A binder for this site on thioredoxin from Agaricomycetidae had to grip a surface made mostly of loops. An aromatic ring, a proline and several backbone groups lay close to charged side chains, so the chemical problem was to cover the nonpolar parts while giving the polar ones either a partner or access to water. All structures here were models, and every binding outcome was predicted from them rather than measured.

The target sequence was: MVEKIESMEQFQKLINGDVPVVIDCYADWCGPCRTIAPIFAKLSDEFTQVKFYKLNIDEQQDISNKLQIRSIPAFFIFRKGNKIEELVGANPSALRVRIHRSLAGCPS

The starting design, a 93-residue minibinder, was: ESELEKTLKEFKKELRKLANSKAPPSTKIHGIVLILFPGGRLPIKKSKKSKSRYALLANIRSKSGFNVAVPAKTIEEMEERLEEALKLVFENQ

The two are predicted to dock like this:
């Protein structure tokens, strides 16, 4: 299940958690973002140990600036306040690899 | 000399021409497609929070299918962001 980030407070709480959180940064005008969105949703059903969120960069401009987003789609994985993975562009296989890699060192 | 540098030089030259076109213009250089959307020609309607933030949008598609969208407020900003995006394309081929 992919939930939506709707505030800076929510963002800060999510990235500081113990569970990896994957954030799909998108905009409504972005064709490649729409193309990868269903793949991101399928990954959320596959990787139930990871939290999946989406961020509209036009609606959350302060978060977008903080993340220094210059091209989209952009994917960030956070855990315990640290950015542990980053991917720019619609690349499903690279995205899967990064999500899988984010589980390294996680308690089962 | 490098394929990246030659491609970037060609895209910078084309960017200046494409920014003033009437239709969503595109070009293909070394198998990489650039589609440019000057501000009023976005593929979806601008609304509330998304309108008027950007004067230019570029969509870049590589030979391998790598695909990214790049927004910018000015042509100069687009040139800078395009260079970054092309590096990603060449690294992911």
């Amino acid at each position: 299940m992919v939930e939506k980030i709707e505030s800076m407070e929510q963002f800060q709480k999510l990235i500081n958690g113990d569970v990896p959180v994957v954030i799909d940064c998108y905009a409504d005008w972005c064709g490649p973002c729409r193309t990868i969105a269903p793949i991101f949703a399928k990954l959320s059903d596959e990787f139930t140990q990871v939290k999946f969120y989406k961020l509209n960069i036009d609606e959350q401009q302060d978060i977008s600036n903080k993340l220094q987003i210059r091209s989209i789609p952009a994917f960030f994985i956070f855990r315990k306040g640290n950015k542990i993975e980053e991917l720019v562009g619609a690349n499903p296989s690279a995205l899967r690899v990064r999500i899988h890699r984010s589980l390294a060192g996680c308690p089962s | 000399e490098s394929e990246l540098e030659k491609t970037l030089k060609e895209f910078k030259k084309e960017l200046r021409k494409l920014a003033n076109s009437k239709a969503p213009p595109s070009t293909k250089i070394h198998g990489i497609v650039l589609i440019l959307f000057p501000g009023g020609r976005l593929p979806i309607k601008k609304s509330k929070k998304s309108k008027s933030r950007y004067a230019l949008l570029a969509n870049i598609r590589s030979k391998s299918g790598f695909n990214v969208a790049v927004p910018a407020k000015t042509i100069e900003e687009m040139e800078e962001r395009l260079e970054e995006a092309l590096k990603l394309v060449f690294e992911n081929q």

In the starting model, binder strand 4 made backbone hydrogen bonds from Asn67 to target Ala90 and from Ala69 to target Ile72. Side chains from strands 2, 3 and 4 gathered around target Trp29, while helix 2 presented Glu80, Arg81 and Glu84 to target Arg70. Each mutant was built on the running best and compared with it, beginning with this design.

The first mutant changed lysine 49 to arginine in strand 2 and glutamate 84 to glutamine in helix 2, and computed binding went down. Binder Lys49 had no consistent contact with the target, whereas Glu84 had formed a salt bridge with target Arg70. Losing that charge was a plausible cause, but the mutant could not be placed reliably on the target, and the two effects could not be separated.

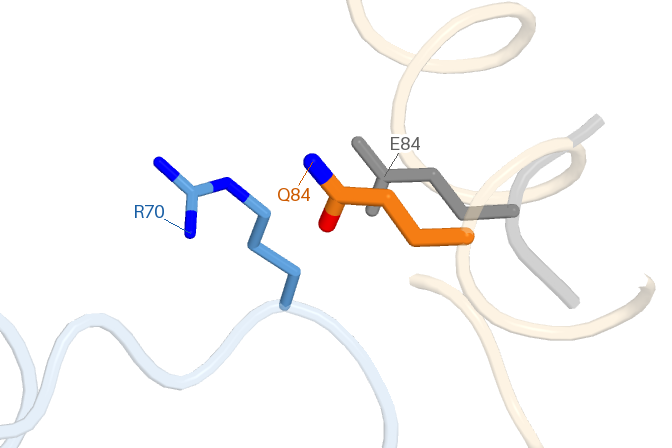
Glutamate 84 to glutamine beside target Arg70, with the old side chain in gray, the new one in orange and the target in blue. Dashes in these pictures mark polar contacts in a single prediction; some don't hold up in repeat predictions, and the text doesn't count them.

Changing proline 71 to valine in strand 4, together with glutamate 84 to tyrosine, was predicted to be damaging. Binder Pro71 had rested against target Trp29, a common way for proline to meet an aromatic ring. The pair removed both that proline and the acid facing target Arg70. Either loss could have mattered, and the modeled complex was too uncertain to say which.

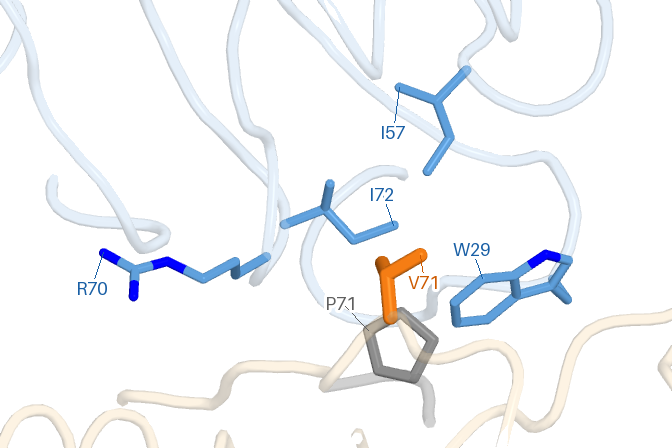
Proline 71 to valine, with target Trp29, Ile57, Arg70 and Ile72.

On its own, leucine 57 to glutamine in strand 3 was predicted to be tolerated, with essentially no change in binding. Glutamine lay against target Trp29 as leucine had, suggesting that a polar side chain of similar size could also cover the ring. Elsewhere, binder Ile44, Arg53 and Phe66 lost their packing against target Trp29, Gln61 and Val88, respectively, at no evident net cost. The starting design remained the running best.

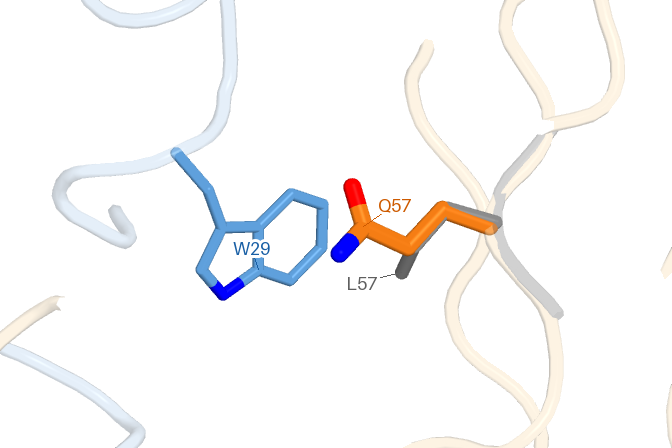
Leucine 57 to glutamine next to target Trp29.

A mutant combining arginine 53 to tyrosine in strand 3 with glutamate 84 to aspartate was predicted to bind more weakly. Binder Arg53 had paired with target Asp58 and both touched and hydrogen-bonded to target Gln61. Tyrosine lacked the positive charge, while aspartate offered target Arg70 a shorter reach. Both salt bridges may therefore have suffered, although there was no dependable model to confirm it.

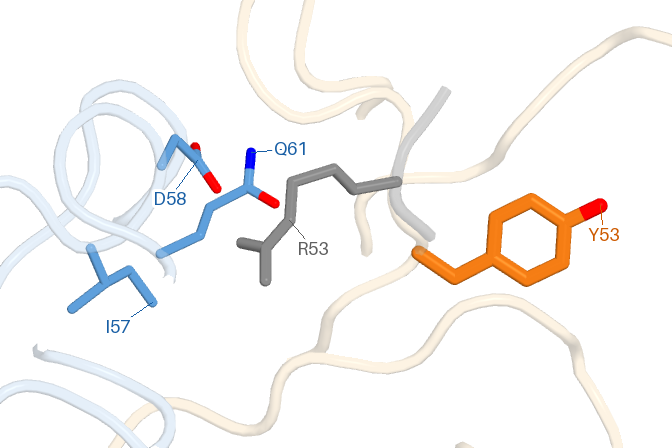
Arginine 53 to tyrosine, overlaid on the earlier design's pose, with target Ile57, Asp58 and Gln61.

The calculation strongly disfavored lysine 49 to arginine paired with valine 70 to phenylalanine in strand 4. Binder Val70 had only grazed target Arg70 and Ser71, but it sat next to Ala69 and its backbone hydrogen bond. A bulky ring there might have kept the strand from seating. That remained an inference, since no clear binding arrangement emerged and neither substitution was tested alone.

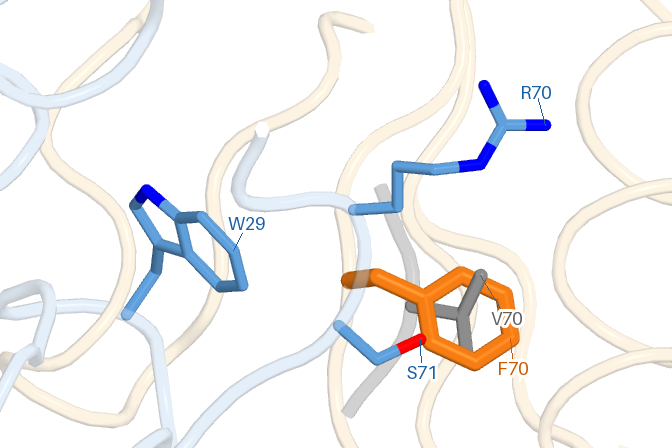
Valine 70 to phenylalanine, superimposed on the earlier design's pose, with target Trp29, Arg70 and Ser71.

With asparagine 67 to methionine in strand 4 and glutamate 80 to leucine in helix 2, computed binding went up. Binder Met67 kept the backbone hydrogen bond to target Ala90 and the contact with Pro32, and added packing against target Thr35 and Ala90. Its flexible, nonpolar side chain seemed well suited to that patch of ring and methyl carbons. Leu80 gave up a salt bridge with target Arg70 and made no lasting contact in return. The contacts pointed toward methionine, but the gain belonged to the pair, and both entered the running best.

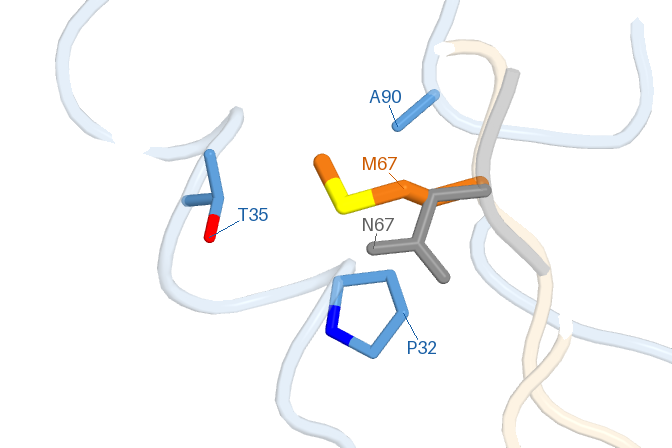
Asparagine 67 to methionine among target Pro32, Thr35 and Ala90.

Phenylalanine 66 to tryptophan in strand 4, made with alanine 85 to tyrosine in helix 2, was expected to reduce affinity sharply. Binder Phe66 had lain along target Val88, Gly89, Ala90 and Asn91, and Ala85 had just brushed target Ser71. Both replacements were larger, so crowding at either position was a reasonable guess, though the mutant's placement was too doubtful to show a clash.

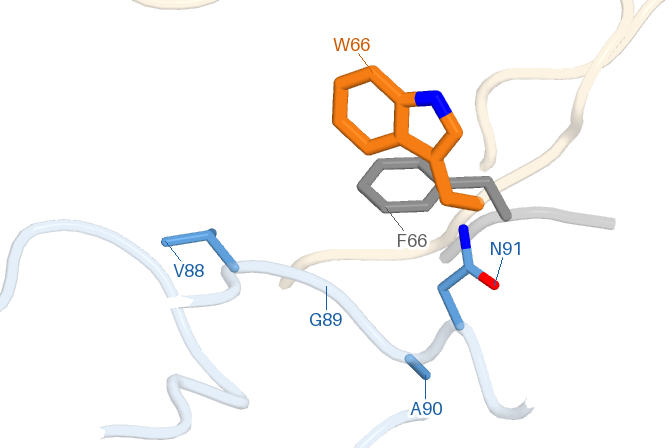
Phenylalanine 66 to tryptophan, with target Val88, Gly89, Ala90 and Asn91.

The single substitution of proline 71 to arginine was predicted to be advantageous. Binder Arg71 still leaned on target Trp29 and now also formed a salt bridge with target Asp58. Arginine apparently suited both neighbors, offering a long side chain to the ring and a charged tip to the acid. Binder Asn59 and Val70 gained packing against target Pro32 and Ser71, respectively, while Tyr54 lost its contact with Trp29. This mutant became the running best.

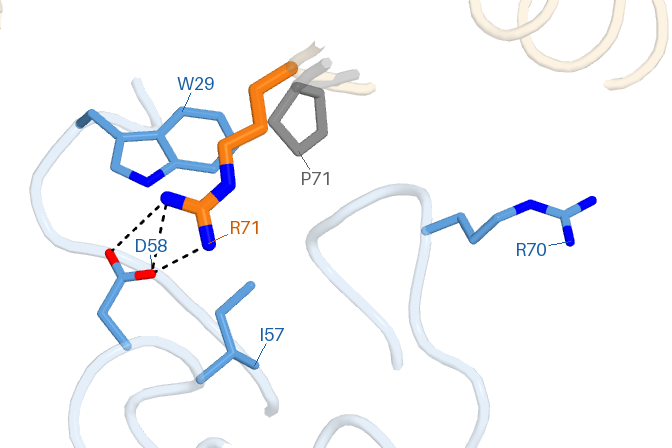
Proline 71 to arginine, with target Trp29, Ile57, Asp58 and Arg70.

In helix 1, leucine 4 to isoleucine lowered computed binding. Neither side chain made a persistent contact with the target, so the interface did not explain the result. The branched backbone end of isoleucine's side chain may have fitted the binder's own helix less well, but that was speculation.

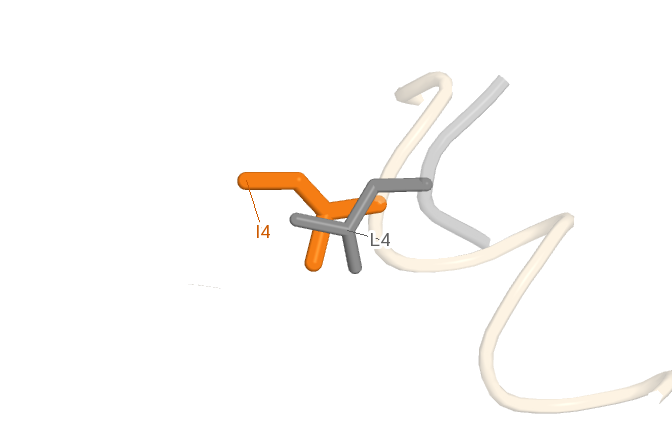
Leucine 4 to isoleucine, with no target residue near enough to draw.

Arginine 71 to lysine plus glutamate 84 to lysine was predicted to be severely damaging. Binder Arg71 had engaged target Trp29 and Asp58, and lysine kept its charge but lacked its reach and flat guanidinium group. At position 84, a salt-bridge partner of target Arg70 became a potentially repulsive positive charge. With two substitutions and no trustworthy complex, it stayed unclear whether lysine alone could serve at 71.

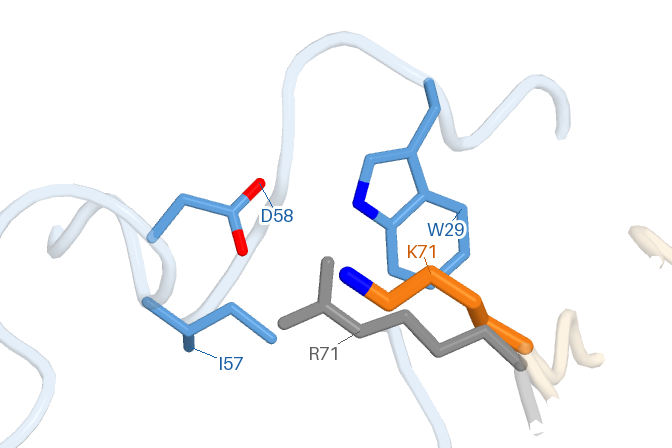
Arginine 71 to lysine near target Trp29, Ile57 and Asp58.

When alanine 69 to leucine in strand 4 was combined with asparagine 92 to phenylalanine in helix 2, computed binding fell steeply. Binder Ala69 had been tucked against target Cys30 and Pro32 while its backbone bonded to Ile72, and leucine may have been too large for that close approach. Phenylalanine also removed the amide of binder Asn92, which had hydrogen-bonded to target Asn91. The new contacts could not be established.

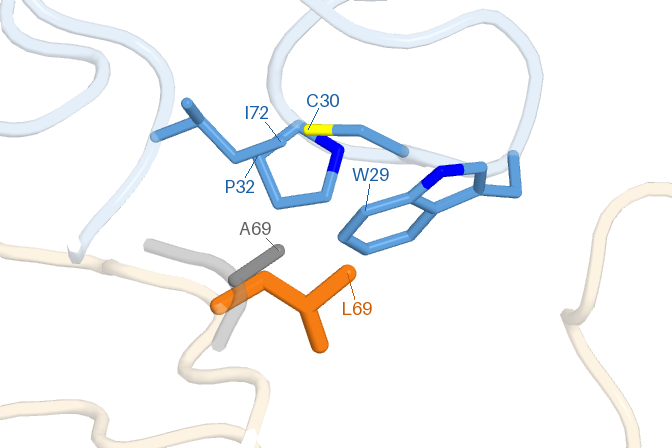
Alanine 69 to leucine, with target Trp29, Cys30, Pro32 and Ile72.

A mutant carrying proline 43 to lysine in strand 2 and asparagine 59 to threonine in strand 3 was predicted to bind more tightly. The contacts offered little explanation: binder position 43 had no regular target partner before or after, and Thr59 touched target Pro32 as asparagine had. Threonine generally suits strands and proline disrupts them, so a better-formed binder sheet was one possibility. Both substitutions were carried into the running best.

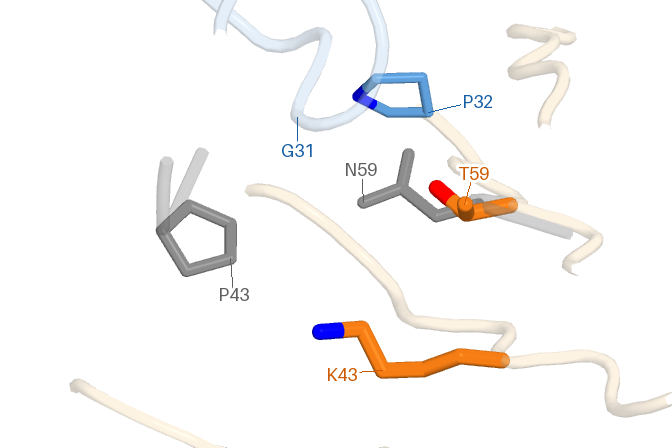
Asparagine 59 to threonine and proline 43 to lysine, with target Gly31 and Pro32.

Arginine 41 to tyrosine in strand 2, alongside leucine 57 to isoleucine, was heavily disfavored by the calculation. Neither residue at binder position 41 held on to the target, and Ile57 still met target Trp29, leaving no obvious cause at the interface. Since glutamine had been tolerated at 57, leucine itself did not appear essential. The penalty could have come from isoleucine's different branching or from an effect of Tyr41 within the binder.

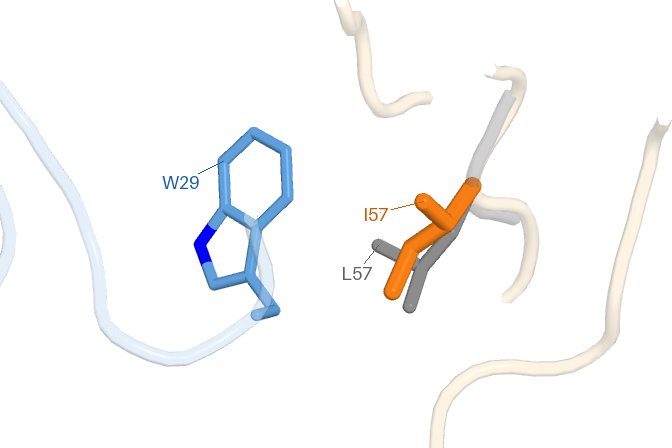
Leucine 57 to isoleucine beside target Trp29.

Changing only arginine 71 to phenylalanine was expected to reduce affinity greatly. The new ring contacted target Trp29, Ile57, Ile69 and Arg70, but could not keep the salt bridge to Asp58. Binder Arg53 picked up that salt bridge, along with a hydrogen bond to the backbone of target Ile57 and packing against Gln61. These additions evidently did not compensate, which suggested that broader contact was worth less here than arginine's particular combination of shape and charge.

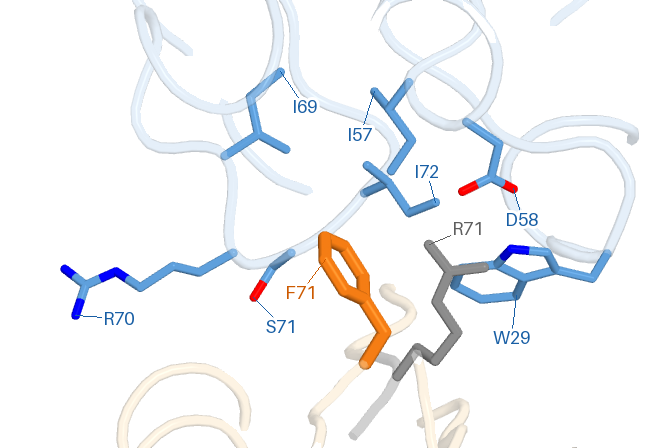
Arginine 71 to phenylalanine, with target residues including Trp29, Ile57, Asp58, Ile69 and Arg70.

Glutamate 84 to tyrosine, this time alone, sent computed binding far down. In the running best, binder Glu84 by now made only marginal contact with target Arg70, so a broken salt bridge was not the clear cause. Tyrosine settled against Arg70, but binder Phe66 lost contact with target Asn91, Val68 lost Gly89, and Arg81 was no longer close to Arg70's charge. The larger ring may have gained its local contact by shifting strand 4 out of place.

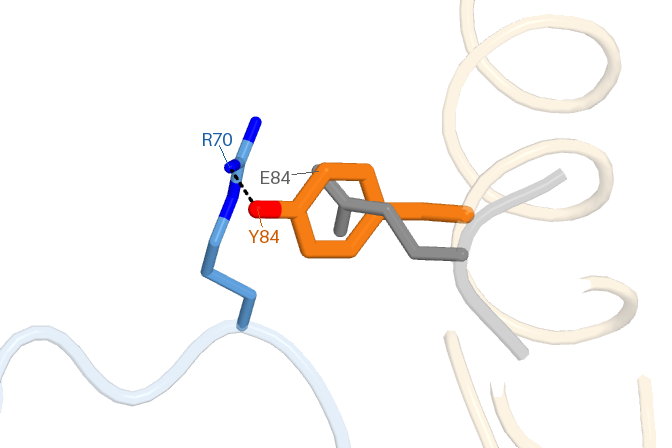
Glutamate 84 to tyrosine next to target Arg70.

The helix 2 substitution of arginine 81 to aspartate was predicted to make binding much weaker. Binder Arg81 had lain against target Arg70 despite their like charges, and aspartate replaced that arrangement with a salt bridge. Charge matching alone therefore failed to explain the outcome. Arginines can stack against one another, and the lost packing may have outweighed the new ion pair; an extra acid one turn from binder Glu84 could also have strained the helix.

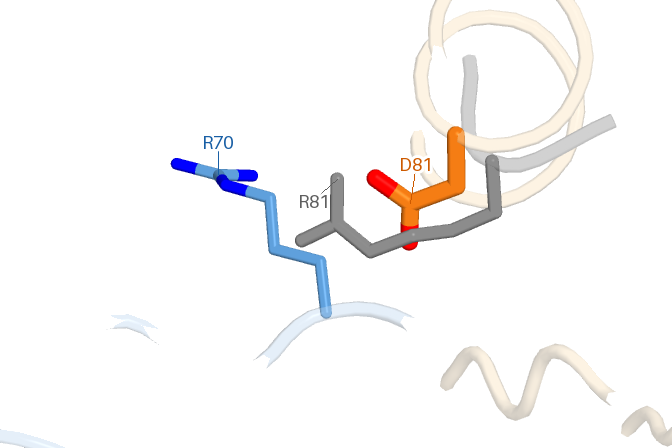
Arginine 81 to aspartate beside target Arg70.

Together, alanine 69 to valine and valine 70 to methionine were predicted to be highly damaging. Binder Ala69 had touched target Pro32 and bonded through its backbone to Ile72, while Val70 had rested on target Ser71. The mutant had no well-defined position on the target. As with the earlier enlargements at these positions, extra bulk may have obstructed the backbone pairing, though neither substitution could be blamed individually.

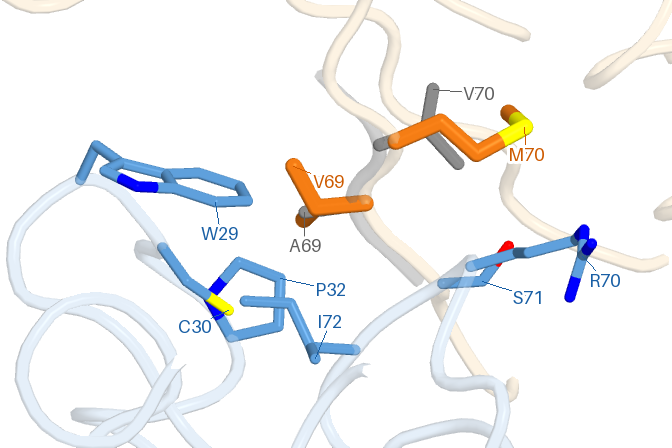
Alanine 69 to valine and valine 70 to methionine, with target Trp29, Cys30, Pro32, Arg70, Ser71 and Ile72.

The best design overall carried proline 43 to lysine, asparagine 59 to threonine, asparagine 67 to methionine, proline 71 to arginine and glutamate 80 to leucine. It was predicted to bind far more tightly than the starting design, and its interface was modeled with confidence.

Its sequence was: ESELEKTLKEFKKELRKLANSKAPPSTKIHGIVLILFPGGRLKIKKSKKSKSRYALLATIRSKSGFMVAVRAKTIEEMELRLEEALKLVFENQ

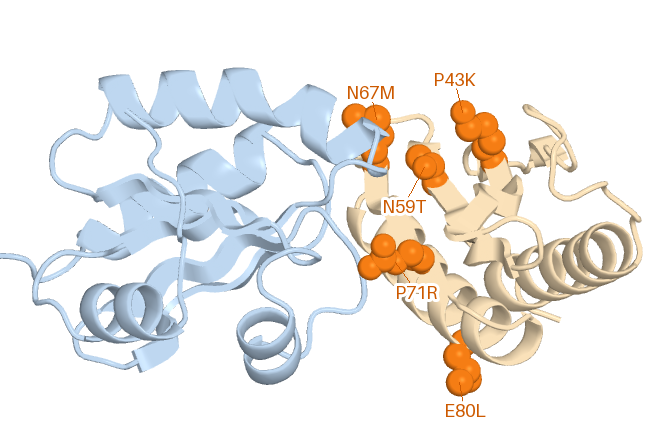
The whole final complex, with the target in pale blue, the binder in pale orange and the side chains that differ from the start as orange spheres.

For this target, the predictions favored a closely seated strand 4, with backbone hydrogen bonds from binder positions 67 and 69 to target Ala90 and Ile72. The preferred strand had phenylalanine at 66 against target Val88, Gly89 and Asn91, a flexible nonpolar methionine at 67 across Pro32 and Thr35, and compact side chains at Val68, Ala69 and Val70. The clearest single preference was for arginine at 71, which served both target Trp29 and Asp58.

Around that strand, the calculation accepted leucine or glutamine at binder position 57 against target Trp29, and favored Thr59 beside target Pro32 when it came with Lys43. On helix 2, it preferred keeping Arg81 and Glu84 near target Arg70, while the acid at 80 could be given up alongside the change to Met67. Binder Leu88 against target Val88 and the hydrogen bond from Asn92 to target Asn91 completed the interface.

The predictions argued against phenylalanine at 71, aspartate at 81 and tyrosine at 84, each tested alone. They also disfavored every mutant that enlarged 66, 69 or 70 or otherwise replaced Glu84, although that evidence came from paired substitutions. They favored side chains that preserved the strand's close fit, and an added contact or salt bridge did not by itself raise computed binding.